A tyrosine on a helix of the target, a DUF3499 domain-containing protein, sits at the center of the site covered by this nanobody. Framework and loop residues gather around its ring, while the long CDR3 loop reaches across to another helix and the stretch of chain that follows it.

Target sequence: MQTARLCSRQTCQREATVTLHYSYADSTALIDALSEFREPHAYDLCDEHAARLTAPKGWQVVYKVPVQDTTES

Starting nanobody: QVQLQESGGGLVQAGGSLRLSCAASGSTSSIRIMGWYRQAPGKQRELLASIDDGGGAIYADSVKDRFTISRDNAKNTVYLQINSLKPEDTAVYYCNSLGFDDLYKLDEYWGQGTQVTVSS

Every structure here is computed, and every effect on binding is a prediction rather than a measurement. Residues are numbered sequentially along each chain, with no antibody numbering scheme.

That tyrosine is the target's Y24, surrounded by the nanobody's I33, Y37, L47, S50, N96 and L98. Nearby, CDR2 meets the target's P40, H41 and Y43, and CDR3 runs past the target's R9, its helix at E48 to R52, and its loop at L53 to W59. Each mutant is compared with the parent, meaning the best design so far.

The first mutant combines D52→Y in CDR2 with F100→L in CDR3, and predicted affinity falls sharply. In the parent, D52 hydrogen bonds to both the backbone and side chain of the target's H41, while F100 rests against the target's R9 and L53. The mutant cannot be placed confidently, so its contacts are unknown. Replacing a small carboxylate with a bulky ring is a plausible cause, but the two substitutions cannot be separated here.

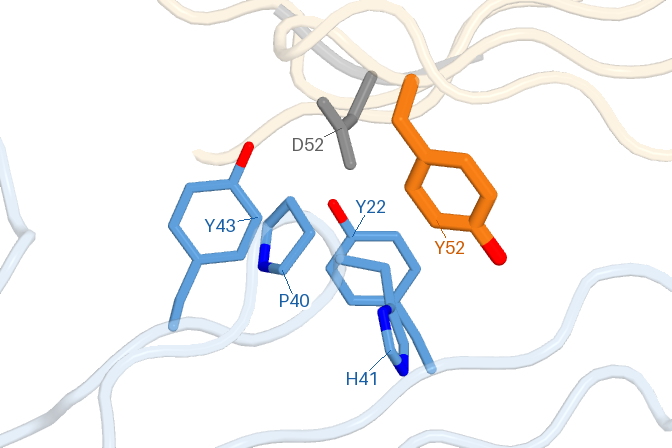
D52→Y near the target's P40, H41 and Y43, with the old side chain in gray, the new one in orange and target residues in blue. The close-ups each come from a single predicted structure, whose polar contacts are dashed; the text goes by what most predictions agree on, which may be fewer bonds.

With K105→R in CDR3, predicted affinity holds steady. Lysine only grazes the target's T54, and arginine does the same. One long, positive side chain replaces another without finding a new partner, and the parent stays.

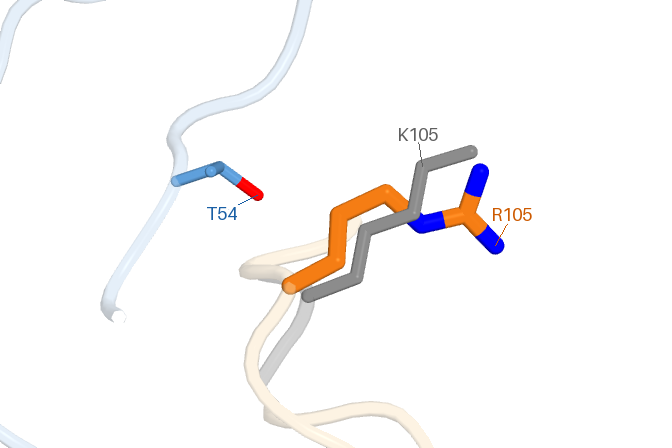
K105→R beside the target's T54.

Next comes D52→E, and predicted affinity falls. Glutamate keeps the negative charge but carries it one carbon farther out, and the model finds no reliable pose for this mutant. Charge alone evidently isn't enough: the hydrogen bonds to the target's H41 probably depend on aspartate's shorter reach.

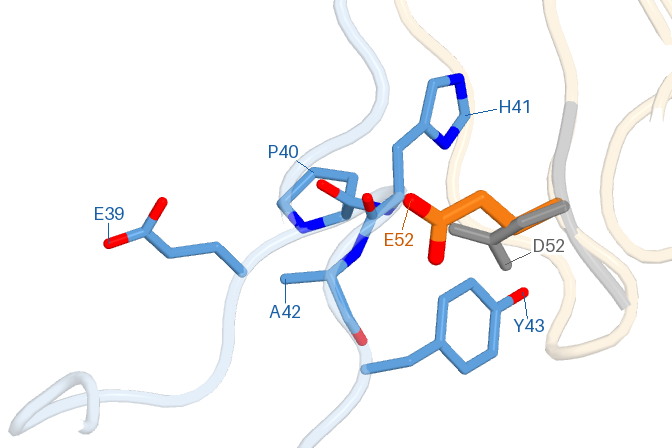
D52→E laid onto the parent's pose, with the target's E39 through Y43.

L103→F, in CDR3, leaves predicted affinity about where it was. Leucine lies against the target's H49 and makes a backbone hydrogen bond to its R9, whereas phenylalanine merely brushes R9. Other residues seem to compensate. The nanobody's D101 bonds to R9 through its backbone, F100 reaches the target's Y43, and R32 trades its closeness to the like-charged R9 for a hydrogen bond to the target's S8 backbone. The substitution is not kept.

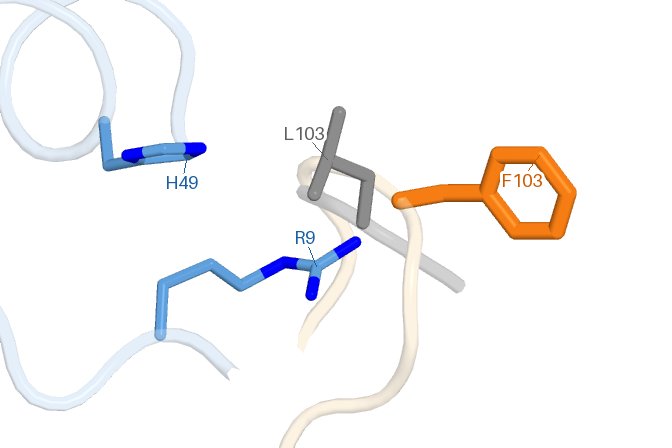
L103→F with the target's R9 and H49.

Farther along CDR3, L106→I makes predicted affinity rise. Both isomers nestle against the target's Y22, L53 and P56 and form a backbone-to-backbone hydrogen bond with its T54. Isoleucine branches closer to the main chain and favors an extended backbone, which may suit that pairing. The nanobody's R32 also no longer sits close to the target's R9, possibly easing repulsion. This mutant becomes the parent.

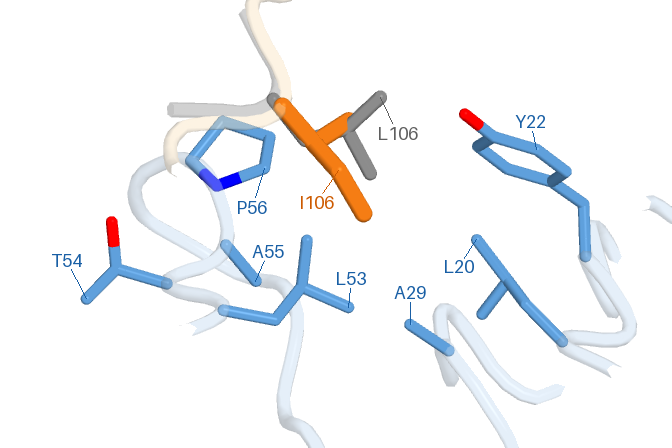
L106→I among the target's Y22, L53, T54 and P56.

K105→R is tried again on the new parent, and predicted affinity rises. Arginine still skims the target's T54 and now lightly touches its R9, too little to explain the gain. The substitution is carried forward, a reminder that the same change can fare differently in a different parent.

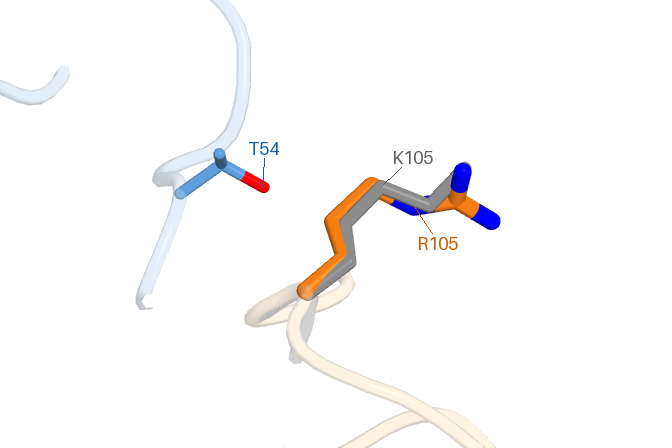
K105→R next to the target's T54, in the design carrying I106.

Pairing I33→L in CDR1 with G54→Y in CDR2 produces no real change in predicted affinity. Leucine sits against the same target rings as isoleucine: Y22, Y24, H41 and Y43. The new tyrosine leans on Y43, where glycine had no lasting contact, but an added contact need not bring a net benefit. Neither substitution is kept.

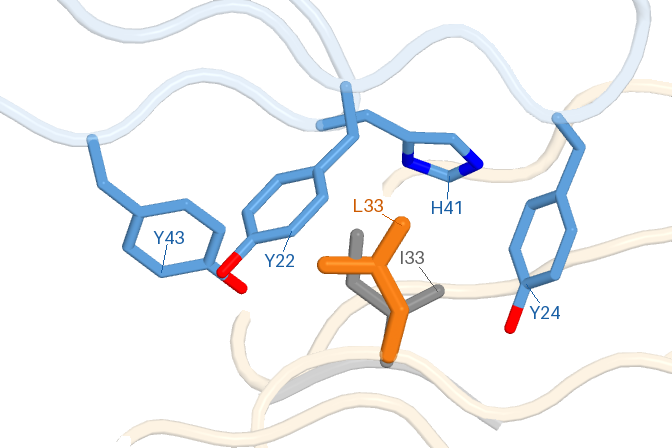
I33→L among the target's Y22, Y24, H41 and Y43.

When I33→L is combined with F100→D, predicted affinity rises. L33 again keeps the same aromatic neighbors. F100, which in this parent lies against the target's R9 and L20, gives way to an aspartate that contacts R9 and Q10 and hydrogen bonds to Q10. Elsewhere, the nanobody's L47 gains contact with the target's A25, N96 settles against Y24, and the backbone of R105 bonds to R9.

An acidic side chain is a natural match for an arginine and a glutamine, so D100 is an attractive explanation. Neither substitution is tested alone, however, so the credit belongs to the pair. Both go into the new parent.

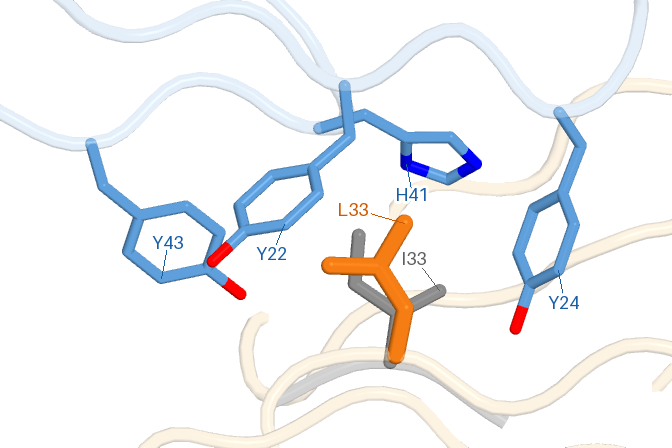
I33→L, from the mutant that also carries F100→D, with the target's Y22, Y24, H41 and Y43.

Y104→F removes a hydroxyl group from CDR3, and predicted affinity falls. The ring still lies on the target's E48, H49 and R52, and the backbone still pairs with its T54. What disappears is the hydrogen bonding to E48 and R52, which suggests that the tyrosine's polar tip does useful work on this charged helix.

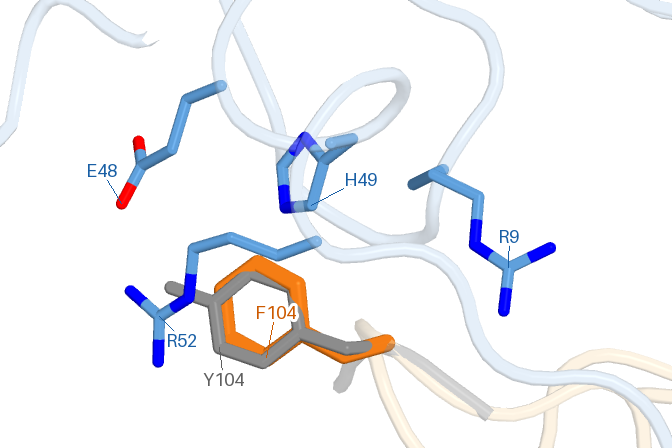
Y104→F with the target's R9, E48, H49 and R52.

After R32→I in CDR1, predicted affinity falls as well. Arginine hydrogen bonds to the target's S8 backbone, rests on its Y43 and bonds to Y43 through its own backbone. Isoleucine touches the target's Y22 and Y43 but makes neither bond. The nanobody's L33 also loses Y43, and R105 loses its bond to the target's R9. Hydrophobic contact appears to be a poor trade for arginine's long, polar reach.

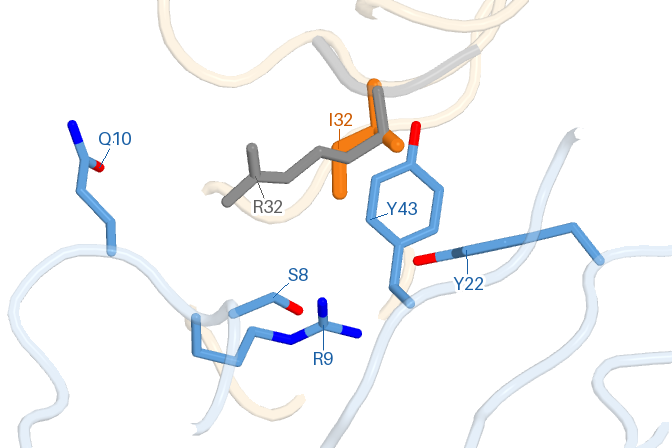
R32→I near the target's S8, R9, Y22 and Y43.

Trimming CDR2 with S50→A also makes predicted affinity fall. Serine touches the target's Y24 and H41 and hydrogen bonds to the histidine, while alanine keeps only Y24. The nanobody's D52 loses its bond to the H41 side chain too, and L47 and I58 slip off the target's A25 and P40. A new backbone bond from the nanobody's G56 to H41 does not make up the loss. The serine hydroxyl likely helps organize this whole corner.

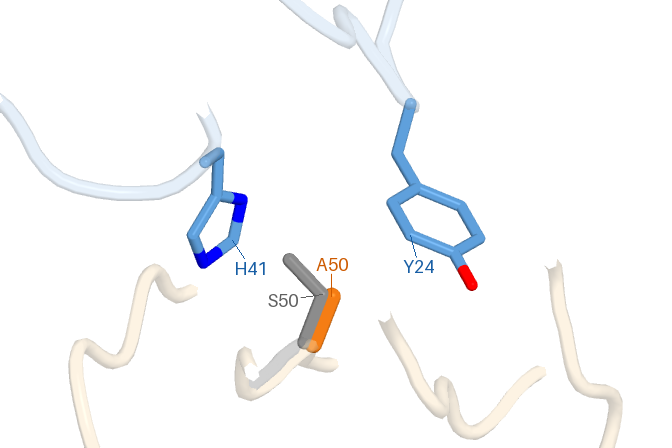
S50→A beside the target's Y24 and H41.

With D52→I, predicted affinity falls steeply. Isoleucine still touches the target's H41, but its side chain cannot hydrogen bond. More distant contacts go too, including the nanobody's R32 with the target's S8 and N96's packing against Y24. Taken with the tyrosine and glutamate mutants, this suggests that position 52 needs to be both short and polar.

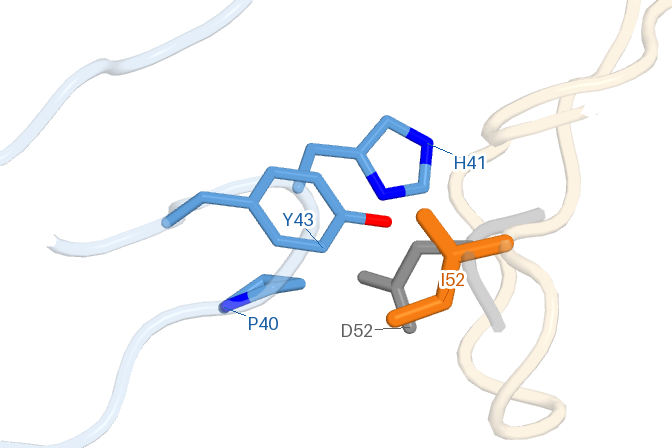
D52→I with the target's P40, H41 and Y43.

L103→G removes a side chain entirely, and predicted affinity barely moves. In this parent, leucine's contribution is a backbone hydrogen bond to the target's R9, which glycine also makes. Some surroundings shift: the nanobody's Y104 loses its bond to the target's R52, R105 loses its bond to R9, and R32 moves close to R9 again. As with phenylalanine, the side chain at 103 seems to matter little. The parent keeps leucine.

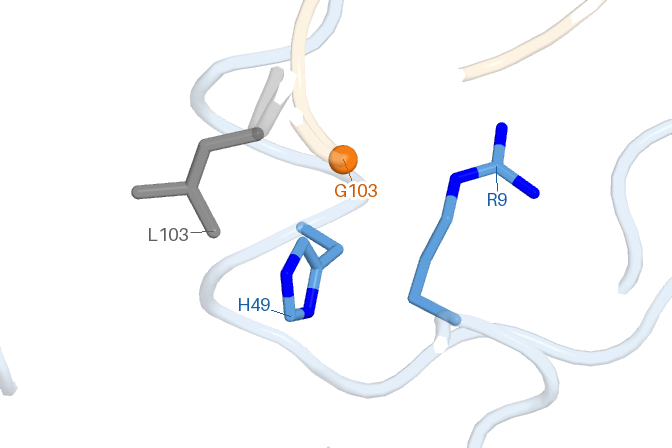
L103→G near the target's R9 and H49.

For E108→I, toward the end of CDR3, predicted affinity falls. Both side chains touch the target's P56, but only glutamate hydrogen bonds to its W59, whose ring NH is a good donor for a carboxylate. Losing that bond is the likely cost, despite a new backbone bond from the nanobody's G35 to the target's Y24.

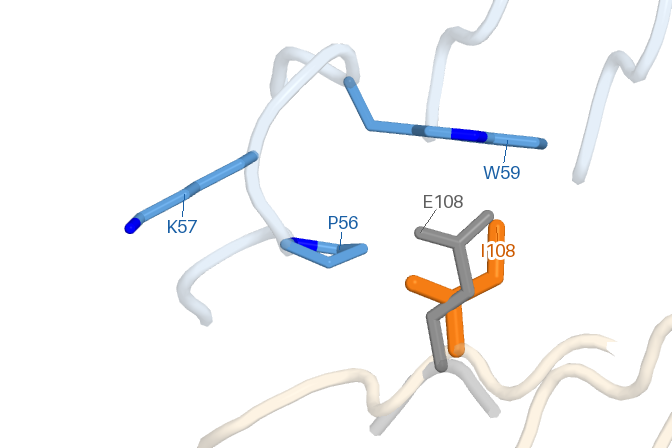
E108→I with the target's P56, K57 and W59.

The double mutant M34→L and Y104→L sees predicted affinity fall a long way. Position 34, in CDR1, hardly reaches the target's Y24 with either side chain. L104 keeps the backbone pairing with the target's T54 but abandons E48, H49 and R52 and touches R9 instead. The nanobody's R32 also loses its hydrogen bonds, and L98 loses the target's Y22. The contacts point toward position 104, though this mutant alone cannot settle that.

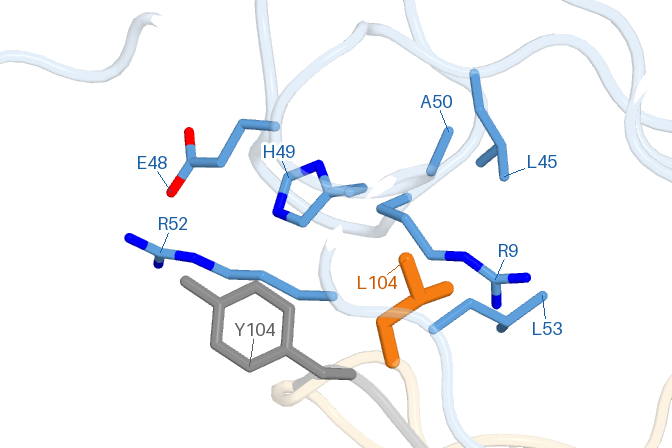
Y104→L, from the mutant that also carries M34→L, with the target's R9, E48, H49 and R52.

I58→V shortens a CDR2 side chain, and predicted affinity is essentially unchanged. Valine covers the target's P40 and H41 as isoleucine does, so the extra carbon appears dispensable. The parent stays.

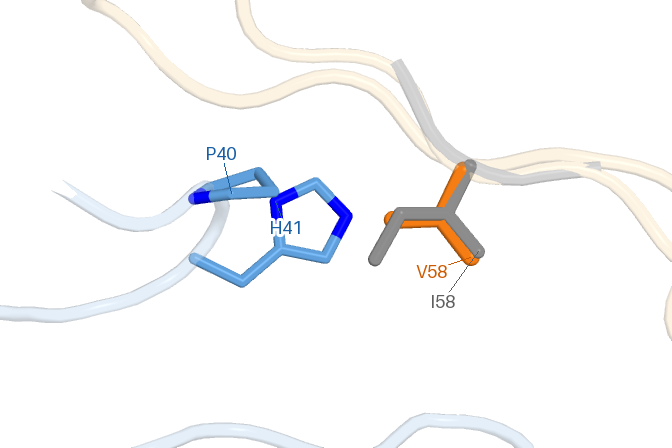
I58→V against the target's P40 and H41.

Y104→L on its own makes predicted affinity fall sharply, so M34→L is not needed for a large loss. Leucine touches the target's R9 and R52 and preserves the T54 pairing, but loses E48, H49 and the side-chain hydrogen bonds. Backbone bonds from the nanobody's L103 and R105 to R9, and from R32 to the target's Y43, also vanish. Since phenylalanine costs less, both the ring and its hydroxyl seem to count.

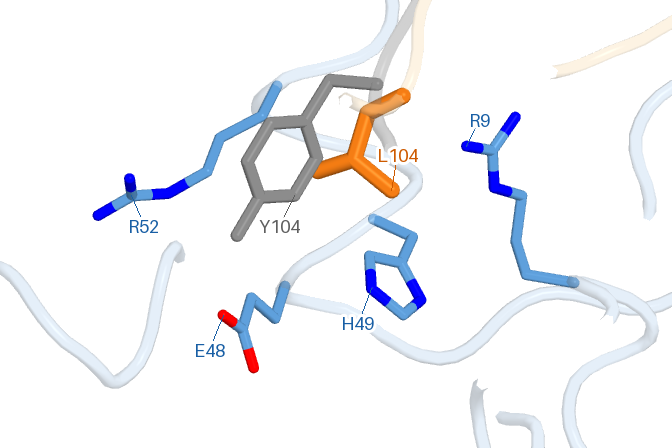
Y104→L with the target's R9, E48, H49 and R52.

With L33→F, predicted affinity falls by a wide margin. Phenylalanine meets the same target residues, Y22, Y24, H41 and Y43, but the nanobody's L47, I58 and N96 lose their packing against the target's A25, P40 and Y24, respectively. The space probably fits leucine or isoleucine, while a larger, rigid ring props the surfaces apart.

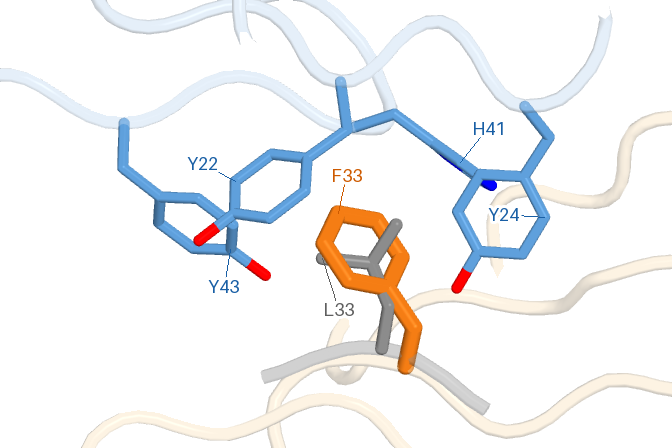
L33→F among the target's Y22, Y24, H41 and Y43.

The best design carries I33→L, F100→D, K105→R and L106→I. Its predicted affinity is far higher than that of the starting nanobody, and its interface is modelled with confidence.

Final nanobody: QVQLQESGGGLVQAGGSLRLSCAASGSTSSIRLMGWYRQAPGKQRELLASIDDGGGAIYADSVKDRFTISRDNAKNTVYLQINSLKPEDTAVYYCNSLGDDDLYRIDEYWGQGTQVTVSS

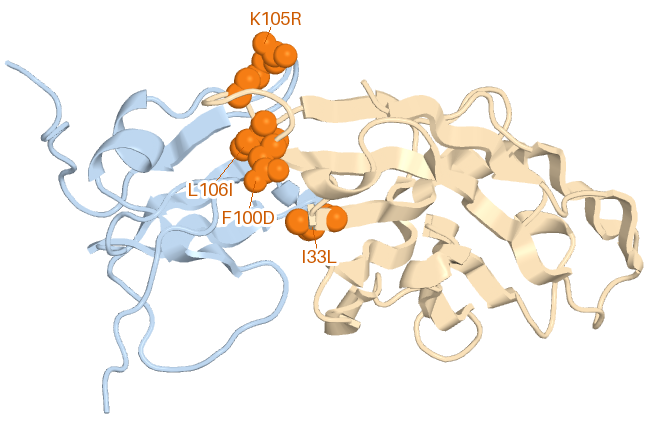
The final complex, with the target in pale blue, the nanobody in pale orange and the side chains that differ from the start as orange spheres.

For this target, the predictions favor branched aliphatic side chains on the hydrophobic patches: leucine or isoleucine at nanobody position 33 among the target's aromatic rings, and isoleucine at 106 against its Y22, L53 and P56. They also favor well-placed polar groups, with S50 and D52 holding the target's H41, R32 reaching its S8, and E108 meeting its W59. Position 104 does best as tyrosine, with ring and hydroxyl on the target's E48 to R52 helix. Aspartate at 100, beside the target's R9 and Q10, is favored in combination with L33, and arginine at 105 helps once I106 is present.

Position 103 tolerates very different side chains, and 58 accepts valine. The changes to avoid, by these predictions, are a bulky ring at 33, a longer or nonpolar residue at 52, loss of the ring at 104, and hydrophobic replacements that give up the hydrogen bonds at 32, 50, 104 or 108.